Interviewer: The target is DNA polymerase III subunit chi from Alphaproteobacteria: MSLEQAAFYHLQKTGVLDSLPALVDKIYGLGLRTFIFHQDRGFLQELDRVLWTYTPLSFIPHGVLGSDSPEKLSFSPVWLSNDLSKSDDFDVLVALSPYPVEEISEKIKRVVDMFDGTLETDVQQARDRWQAFSKNKTPCVYWTQSLEGKWEKTFERKAS

The starting minibinder is: MKKEEELEKDAEKFIKKVLFFLRNFGGGIEETLKYIEFRIKDKPFNKESYEEYKKALEIAKKKVENLPEDEKKFLKKVIERLEKKLEELKKEEQ

This is the structural model for those sequences.
């Protein structure tokens, strides 16, 4: 597996639903196809609503696997899914639930790993994933959210 | 005030992202309208958000006039469809 980068986002001030839309919007604006993974279907349904409503004219075309038609999904640059095995042919994986690093599709070029930094178990699990990416020689960057909600780069491991 | 400035940015981004979708993901006008109708159909719609949405569309409509003719025609159809759907939703609340 030859990932270009794994970027970790340690949340402290805001929740995932508050922080993720701007990031997904940015990725979409770069022309990258994005697969958003969360194991809980209810969370994906809420994210679906949030992506459509976070600004009056927000426009991030997306579809939810298992809910939306295959036709709609075929034109969707962003997929929301609880089945990581469906992430083939995407540029970016946005992982919002724990996942086995070794099961990431070889076609994924970048991973965004966003987790609740206020939960010790989530932080430790993210560190374990960081270590796994590092063993695979993947460049990694770690962003920590300040108390004001700003993202600060606190760690970086460049390619080797 | 600052709210109006945010609506200006929202309208500018909307125009760019709709055109970007068309250019980069193979979406035609019908696929674009399907996504936009999901936006309107989603439930958090009240009088306050209606006025914001209507105002943002009017701003977008003005900005579209500065586009090349093909893009202008496409975006006018998109905006017109949104205005129609918005008015349908307003009537259903009455």
């Amino acid at each position: 597996m030859s990932l270009e980068q794994a970027a970790f986002y340690h949340l402290q001030k805001t929740g995932v639903l508050d922080s993720l839309p701007a990031l997904v919007d940015k990725i979409y604006g770069l022309g990258l196809r994005t697969f958003i993974f969360h194991q809980d279907r209810g969370f994906l349904q809420e994210l679906d609503r949030v992506l459509w409503t976070y600004t009056p004219l927000s426009f991030i075309p997306h579809g939810v696997l298992g809910s939306d038609s295959p036709e709609k999904l075929s034109f969707s640059p962003v997929w929301l899914s609880n089945d990581l095995s469906k992430s083939d042919d995407f540029d970016v994986l946005v992982a919002l639930s724990p996942y086995p690093v070794e099961e990431i599709s070889e076609k994924i070029k970048r991973v965004v790993d966003m987790f609740d930094g206020t939960l010790e178990t989530d932080v430790q699990q993210a560190r374990d994933r960081w270590q796994a990416f590092s063993k695979n020689k993947t460049p990694c960057v770690y962003w920590t959210q300040s108390l004001e909600g700003k993202w600060e780069k606190t760690f970086e491991r460049k390619a080797s | 005030m600052k709210k109006e400035e945010e609506l200006e940015k929202d309208a500018e981004k909307f125009i760019k992202k709709v055109l970007f979708f068309l250019r980069n993901f193979g979406g035609g006008i019908e696929e674009t309208l399907k996504y936009i109708e999901f936006r309107i159909k989603d439930k958090p719609f009240n009088k306050e958000s209606y006025e914001e949405y209507k105002k943002a569309l009017e701003i977008a409509k003005k900005k579209v006039e500065n586009l090349p003719e093909d893009e202008k025609k496409f975006l006018k159809k998109v905006i017109e469809r949104l205005e129609k759907k918005l008015e349908e939703l307003k009537k259903e609340e009455q």

The structures here are modelled, so every effect on binding is a prediction rather than a measurement.

The first step is E31G, F38L and N46E. Binder E31 rests on target F75, F38 on target W52, and N46 has no lasting partner. Which way does predicted binding move?

Designer: Upward, so this becomes the parent. G31 only grazes target F75, L38 lies against target E71 and K72, and E46 forms a salt bridge with target R49. That charge pair may help, though no swap is tested alone.

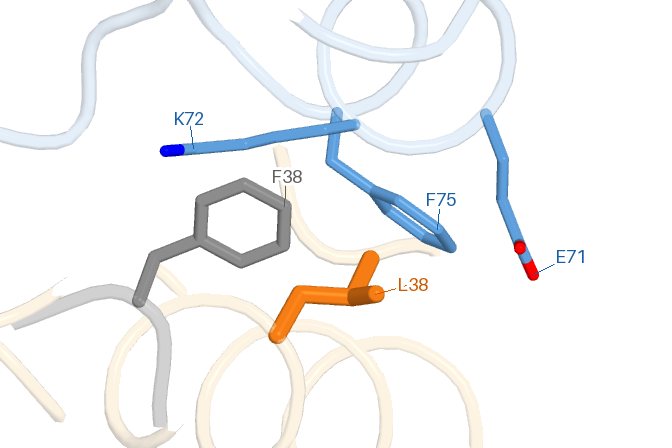
F38L near target E71, K72 and F75, with the old binder overlaid on the new pose; old side chain gray, new orange, target residues blue. Dashes in these pictures mark polar contacts in a single prediction; the discussion ignores those that don't recur across predictions.

Interviewer: Next, F14W, G31F and K34A. F14 touches target L57 and F59, G31 skims F75, and K34 meets F75 and pairs with E71. Help, hindrance or neither?

Designer: A predicted hindrance. F31 reaches target F75, but W14 loses F59 and A34 gives up the salt bridge. Those losses probably outweigh the gain.

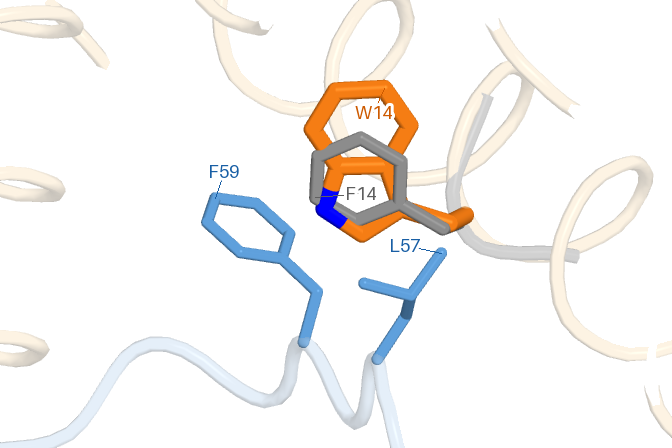
F14W beside target L57 and F59.

Interviewer: How do D10S, I36R and P44Q alter the interaction? D10 hydrogen-bonds to target T55 and the L57 backbone, I36 sits on F59, and P44 on W52.

Designer: It is greatly diminished in the model. S10 loses those hydrogen bonds and Q44 leaves target W52. R36 still meets target F59, but brings charge to a greasy contact, which may also cost.

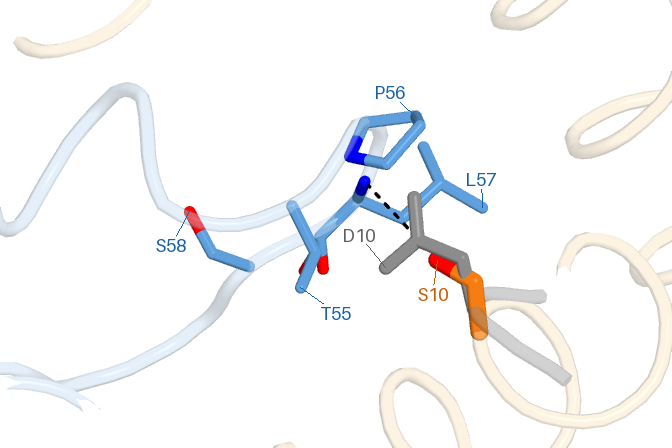
D10S with target T55, P56, L57 and S58.

Interviewer: Take D10N, F14M and D42E. D10 and F14 hold the target's L57 loop, while D42 pairs with target K72 near the like-charged D68. True or false: predicted binding falls below the parent's.

Designer: True, far below. E42 keeps the same charged neighbours, but N10 drops the hydrogen bonds and M14 loses target F59. A looser grip on that loop is the likely cause.

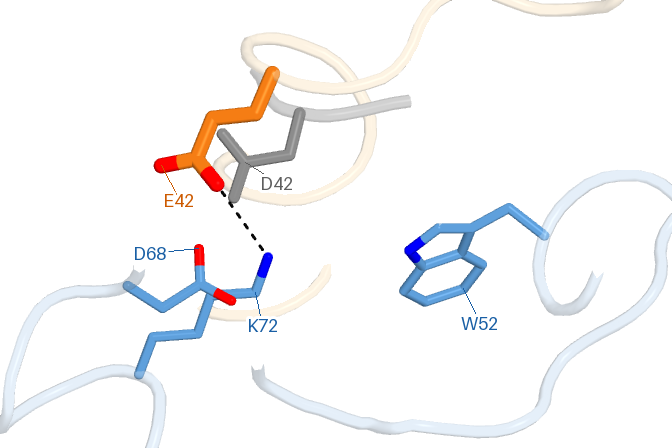
D42E among target W52, D68 and K72.

Interviewer: Better or worse after K13E, K34E and Y53L? K13 pairs with target D25, K34 with E71, and Y53 covers target P56 and L57.

Designer: Much worse, by prediction. Both salt bridges vanish, and L53 keeps only target L57. Acids are probably unwelcome opposite these acidic target residues.

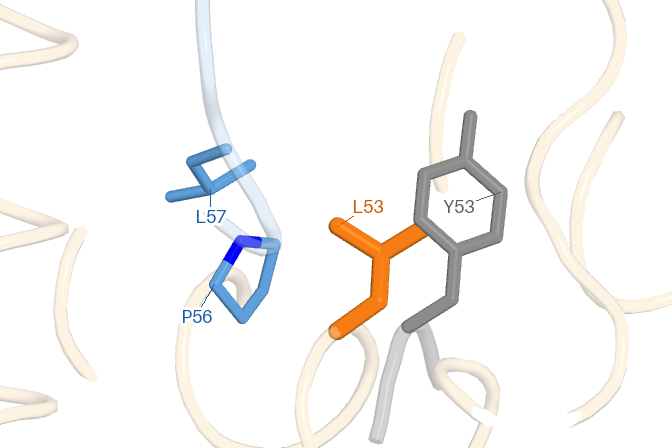
Y53L next to target P56 and L57.

Interviewer: Rate A11G, G31S and L57F. A11 brushes target L57, G31 brushes F75, and the binder's own L57 nestles against the target's L57.

Designer: Very harmful, the model suggests. S31 meets target F75 and F57 retains its partner, while binder K13 loses its salt bridge. The contacts explain little; glycine may weaken the first helix, or phenylalanine may crowd its neighbours.

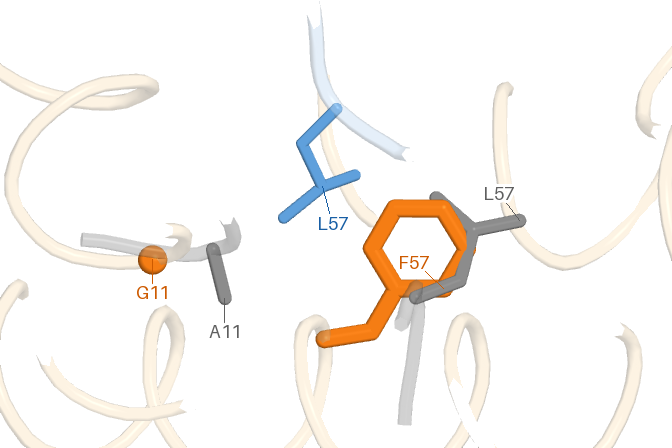
L57F and A11G around target L57.

Interviewer: Where does binding go with F25Q, Y35W and A56I? F25 touches target Y28, G31 and P77. Y35 lies among target F59, P61, K72 and F75, bonding to the H62 backbone. A56 meets target L57.

Designer: Sharply downward, as predicted here. Q25 retains only target P77, and W35 gains W52 but loses K72 and the hydrogen bond. I56 adds target P56, yet binder D10 lets go of the loop, perhaps displaced by the extra bulk.

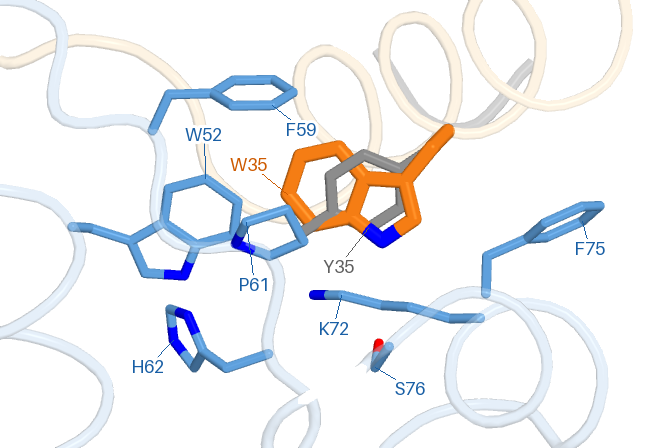
Y35W amid target W52, F59, P61, H62, K72, F75 and S76.

Interviewer: Your verdict on E52N alone? E52 just skims target P56.

Designer: Neither help nor hindrance in the prediction, so the parent stays. N52 is equally peripheral, and the charge seems to matter little here.

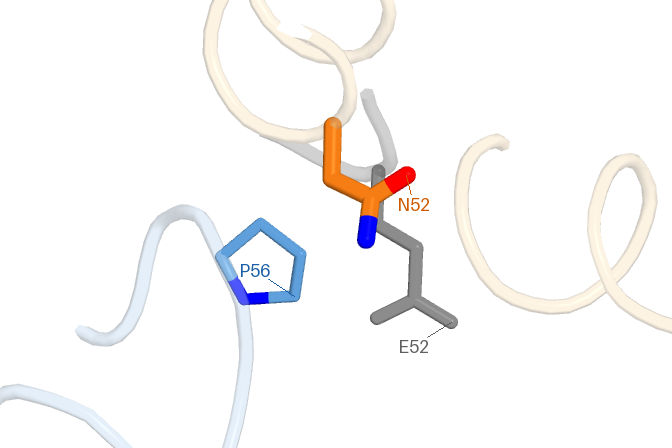
E52N near target P56.

Interviewer: What does L82Y do to the interaction? L82, in the fourth helix, has no regular contact with the target.

Designer: The modelled interaction is enhanced, and Y82 is carried forward. It only grazes target F59, but binder K43 gains a hydrogen bond to the P56 backbone, and D10 and E52 settle against the same loop. The benefit may be indirect, through how the helices sit together.

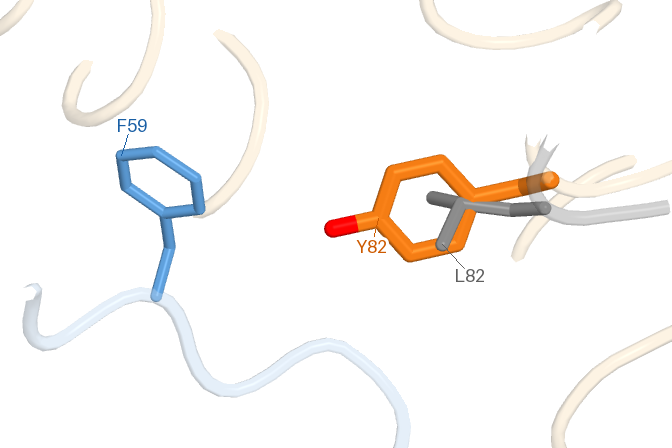
L82Y with target F59.

Interviewer: Now F20I, R39Y and L75M. F20 covers target Y28, G29 and G31. R39 touches target W52 and F59 and bonds to the S58 and I60 backbones. L75 has no partner. True or false: predicted binding falls.

Designer: False, it is about level, and the parent remains. Y39 preserves those contacts and adds target P61, while I20 loses G31 and M75 stays uninvolved. Gains and losses may cancel.

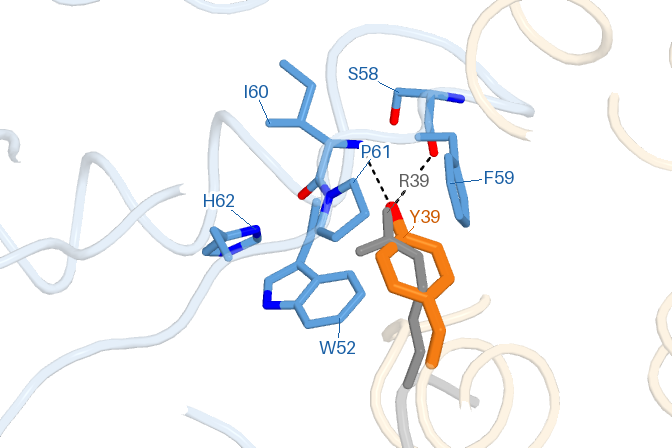
R39Y with target W52, S58, F59, I60, P61 and H62.

Interviewer: Better or worse with D10I, L38W and D42Q? D10 bonds to target T55 and L57, L38 touches E71 and F75, and D42 meets W52 and K72, close to D68.

Designer: Better, the model says, and all three enter the parent. I10 trades hydrogen bonds for nonpolar contact with target P56 and L57, something serine and asparagine hardly offered. W38 spreads over target D68 and K72. Q42 withdraws, losing a salt bridge but also a likely repulsion from D68. The credit can't be divided.

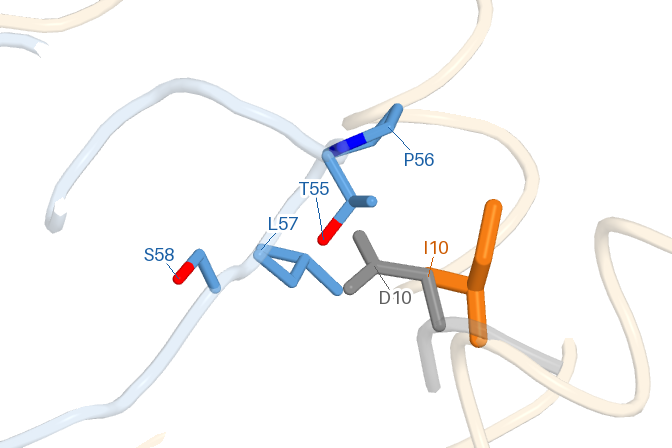
D10I beside target T55, P56, L57 and S58.

Interviewer: How would you rate F14H, V18I and F45S? F14 now leans on target L57, V18 on F59, and F45 brushes T53.

Designer: Strongly harmful, going by the prediction. H14 actually adds target F59 and a bond to the L57 backbone, I18 keeps F59, and S45 meets T53. However, binder K43 loses the hold it has in the parent on target D48, W52 and D68. Burying a more polar ring at 14 may also cost.

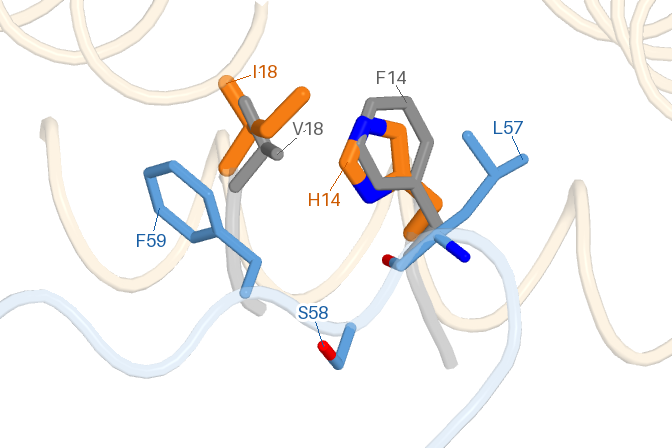
F14H and V18I with target L57, S58 and F59.

Interviewer: Which direction with V18Y, G26F and R39W? V18 sits on target F59, G26 grazes F75, and R39 rests on W52 and bonds to its backbone.

Designer: Predicted binding drops steeply. Y18 bonds to the target L57 backbone, F26 finds no partner, and W39 reaches broadly from target W52 to S76. But the binder docks differently, and its K17 loses backbone bonds with target D25 and Y28. The added bulk probably doesn't fit the original arrangement.

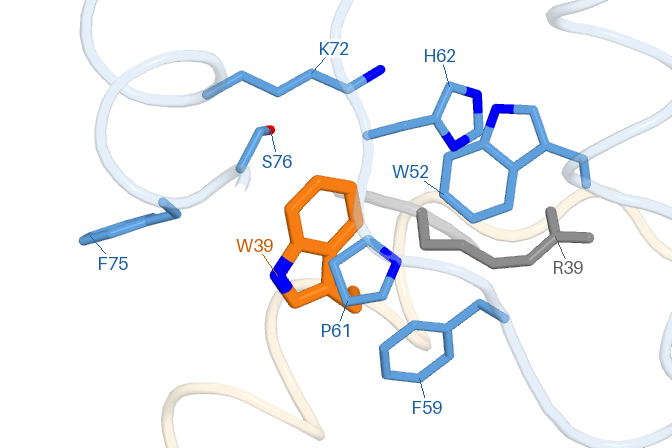
R39W among target W52, F59, P61, H62, K72, F75 and S76.

Interviewer: Do K13R, F14V and P44E help or hinder? K13 pairs with target D25, F14 touches L57, and P44 touches R49.

Designer: They are predicted to hinder badly. The model can't place this binder reliably, so there are no trustworthy contacts to explain it.

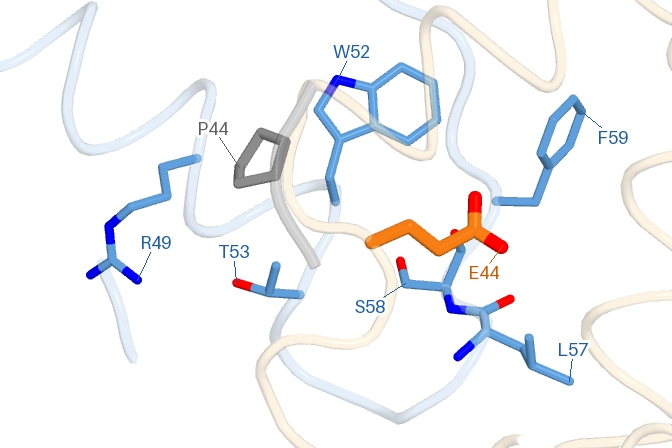
P44E, overlaid on the parent's pose, with target R49, W52, T53, L57, S58 and F59.

Interviewer: How does F14V by itself, replacing that ring against target L57, alter the interaction?

Designer: It is greatly diminished in the model, so this swap could account for much of the previous drop. V14 still touches target L57, but binder K43 loses its contacts. Tryptophan, methionine and histidine also appeared here in weaker predicted binders, alongside other swaps, suggesting that phenylalanine's particular shape matters.

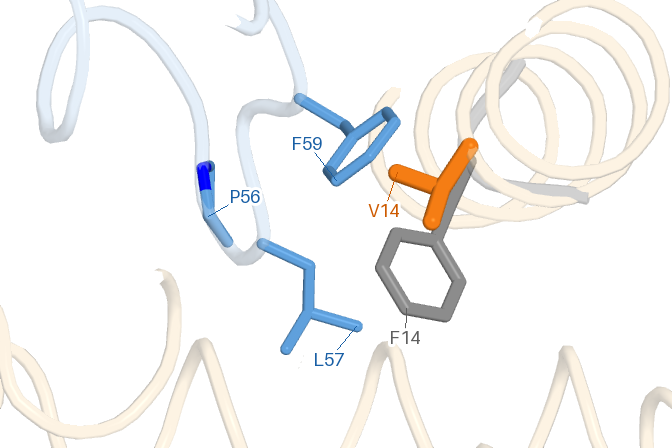
F14V with target P56, L57 and F59.

Interviewer: Consider F25L, where F25 spans target Y28, G31 and P77. True or false: predicted binding is below the parent's.

Designer: True. L25 keeps target Y28 and P77 but loses G31, and binder F21 loses a backbone bond with Y28. Like glutamine earlier, leucine seems to cover less of this patch than the ring does.

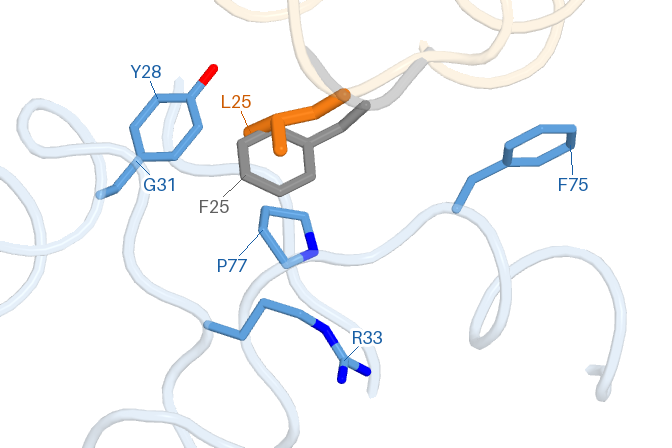
F25L near target Y28, G31, R33, F75 and P77.

Interviewer: Which design is best overall?

Designer: The one carrying D10I, E31G, F38W, D42Q, N46E and L82Y. It is predicted to bind far better than the start, with a confidently modelled interface: MKKEEELEKIAEKFIKKVLFFLRNFGGGIEGTLKYIEWRIKQKPFEKESYEEYKKALEIAKKKVENLPEDEKKFLKKVIERYEKKLEELKKEEQ

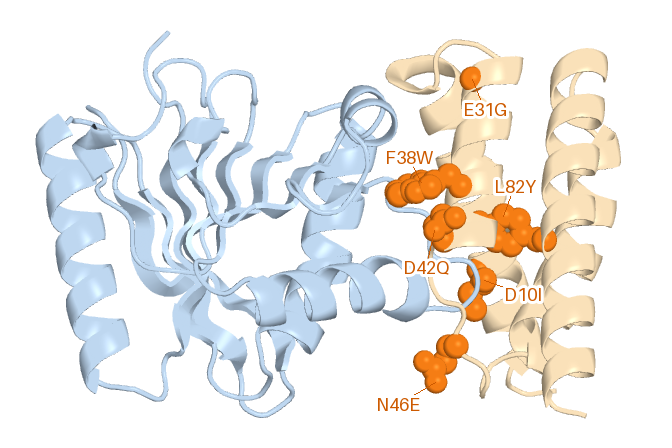
The final complex, target pale blue and binder pale orange, with side chains changed from the start as orange spheres.

Interviewer: What does this target want from a binder?

Designer: The predictions favor a nonpolar cradle for target P56, L57 and F59, built from binder I10, F14, V18, I36, Y53, A56 and L57, with Y82 at its edge. Binder F21 and F25 supply rings for the surface around target Y28, P61 and P77, while Y35 combines ring contact with hydrogen bonds to target H62 and S76. W38 covers target D68 and K72.

Around that, they favor complementary charges: binder K13 and K17 for target D25, K34 for E71, K43 for D48 and D68, and E46 for R49. Position 52 looks tolerant.

The clearest things to avoid are smaller side chains at binder 14 and 25. On evidence from combined swaps, the predictions also disfavor acids at 13 and 34, serine or asparagine at 10, and tryptophan at 35 or 39.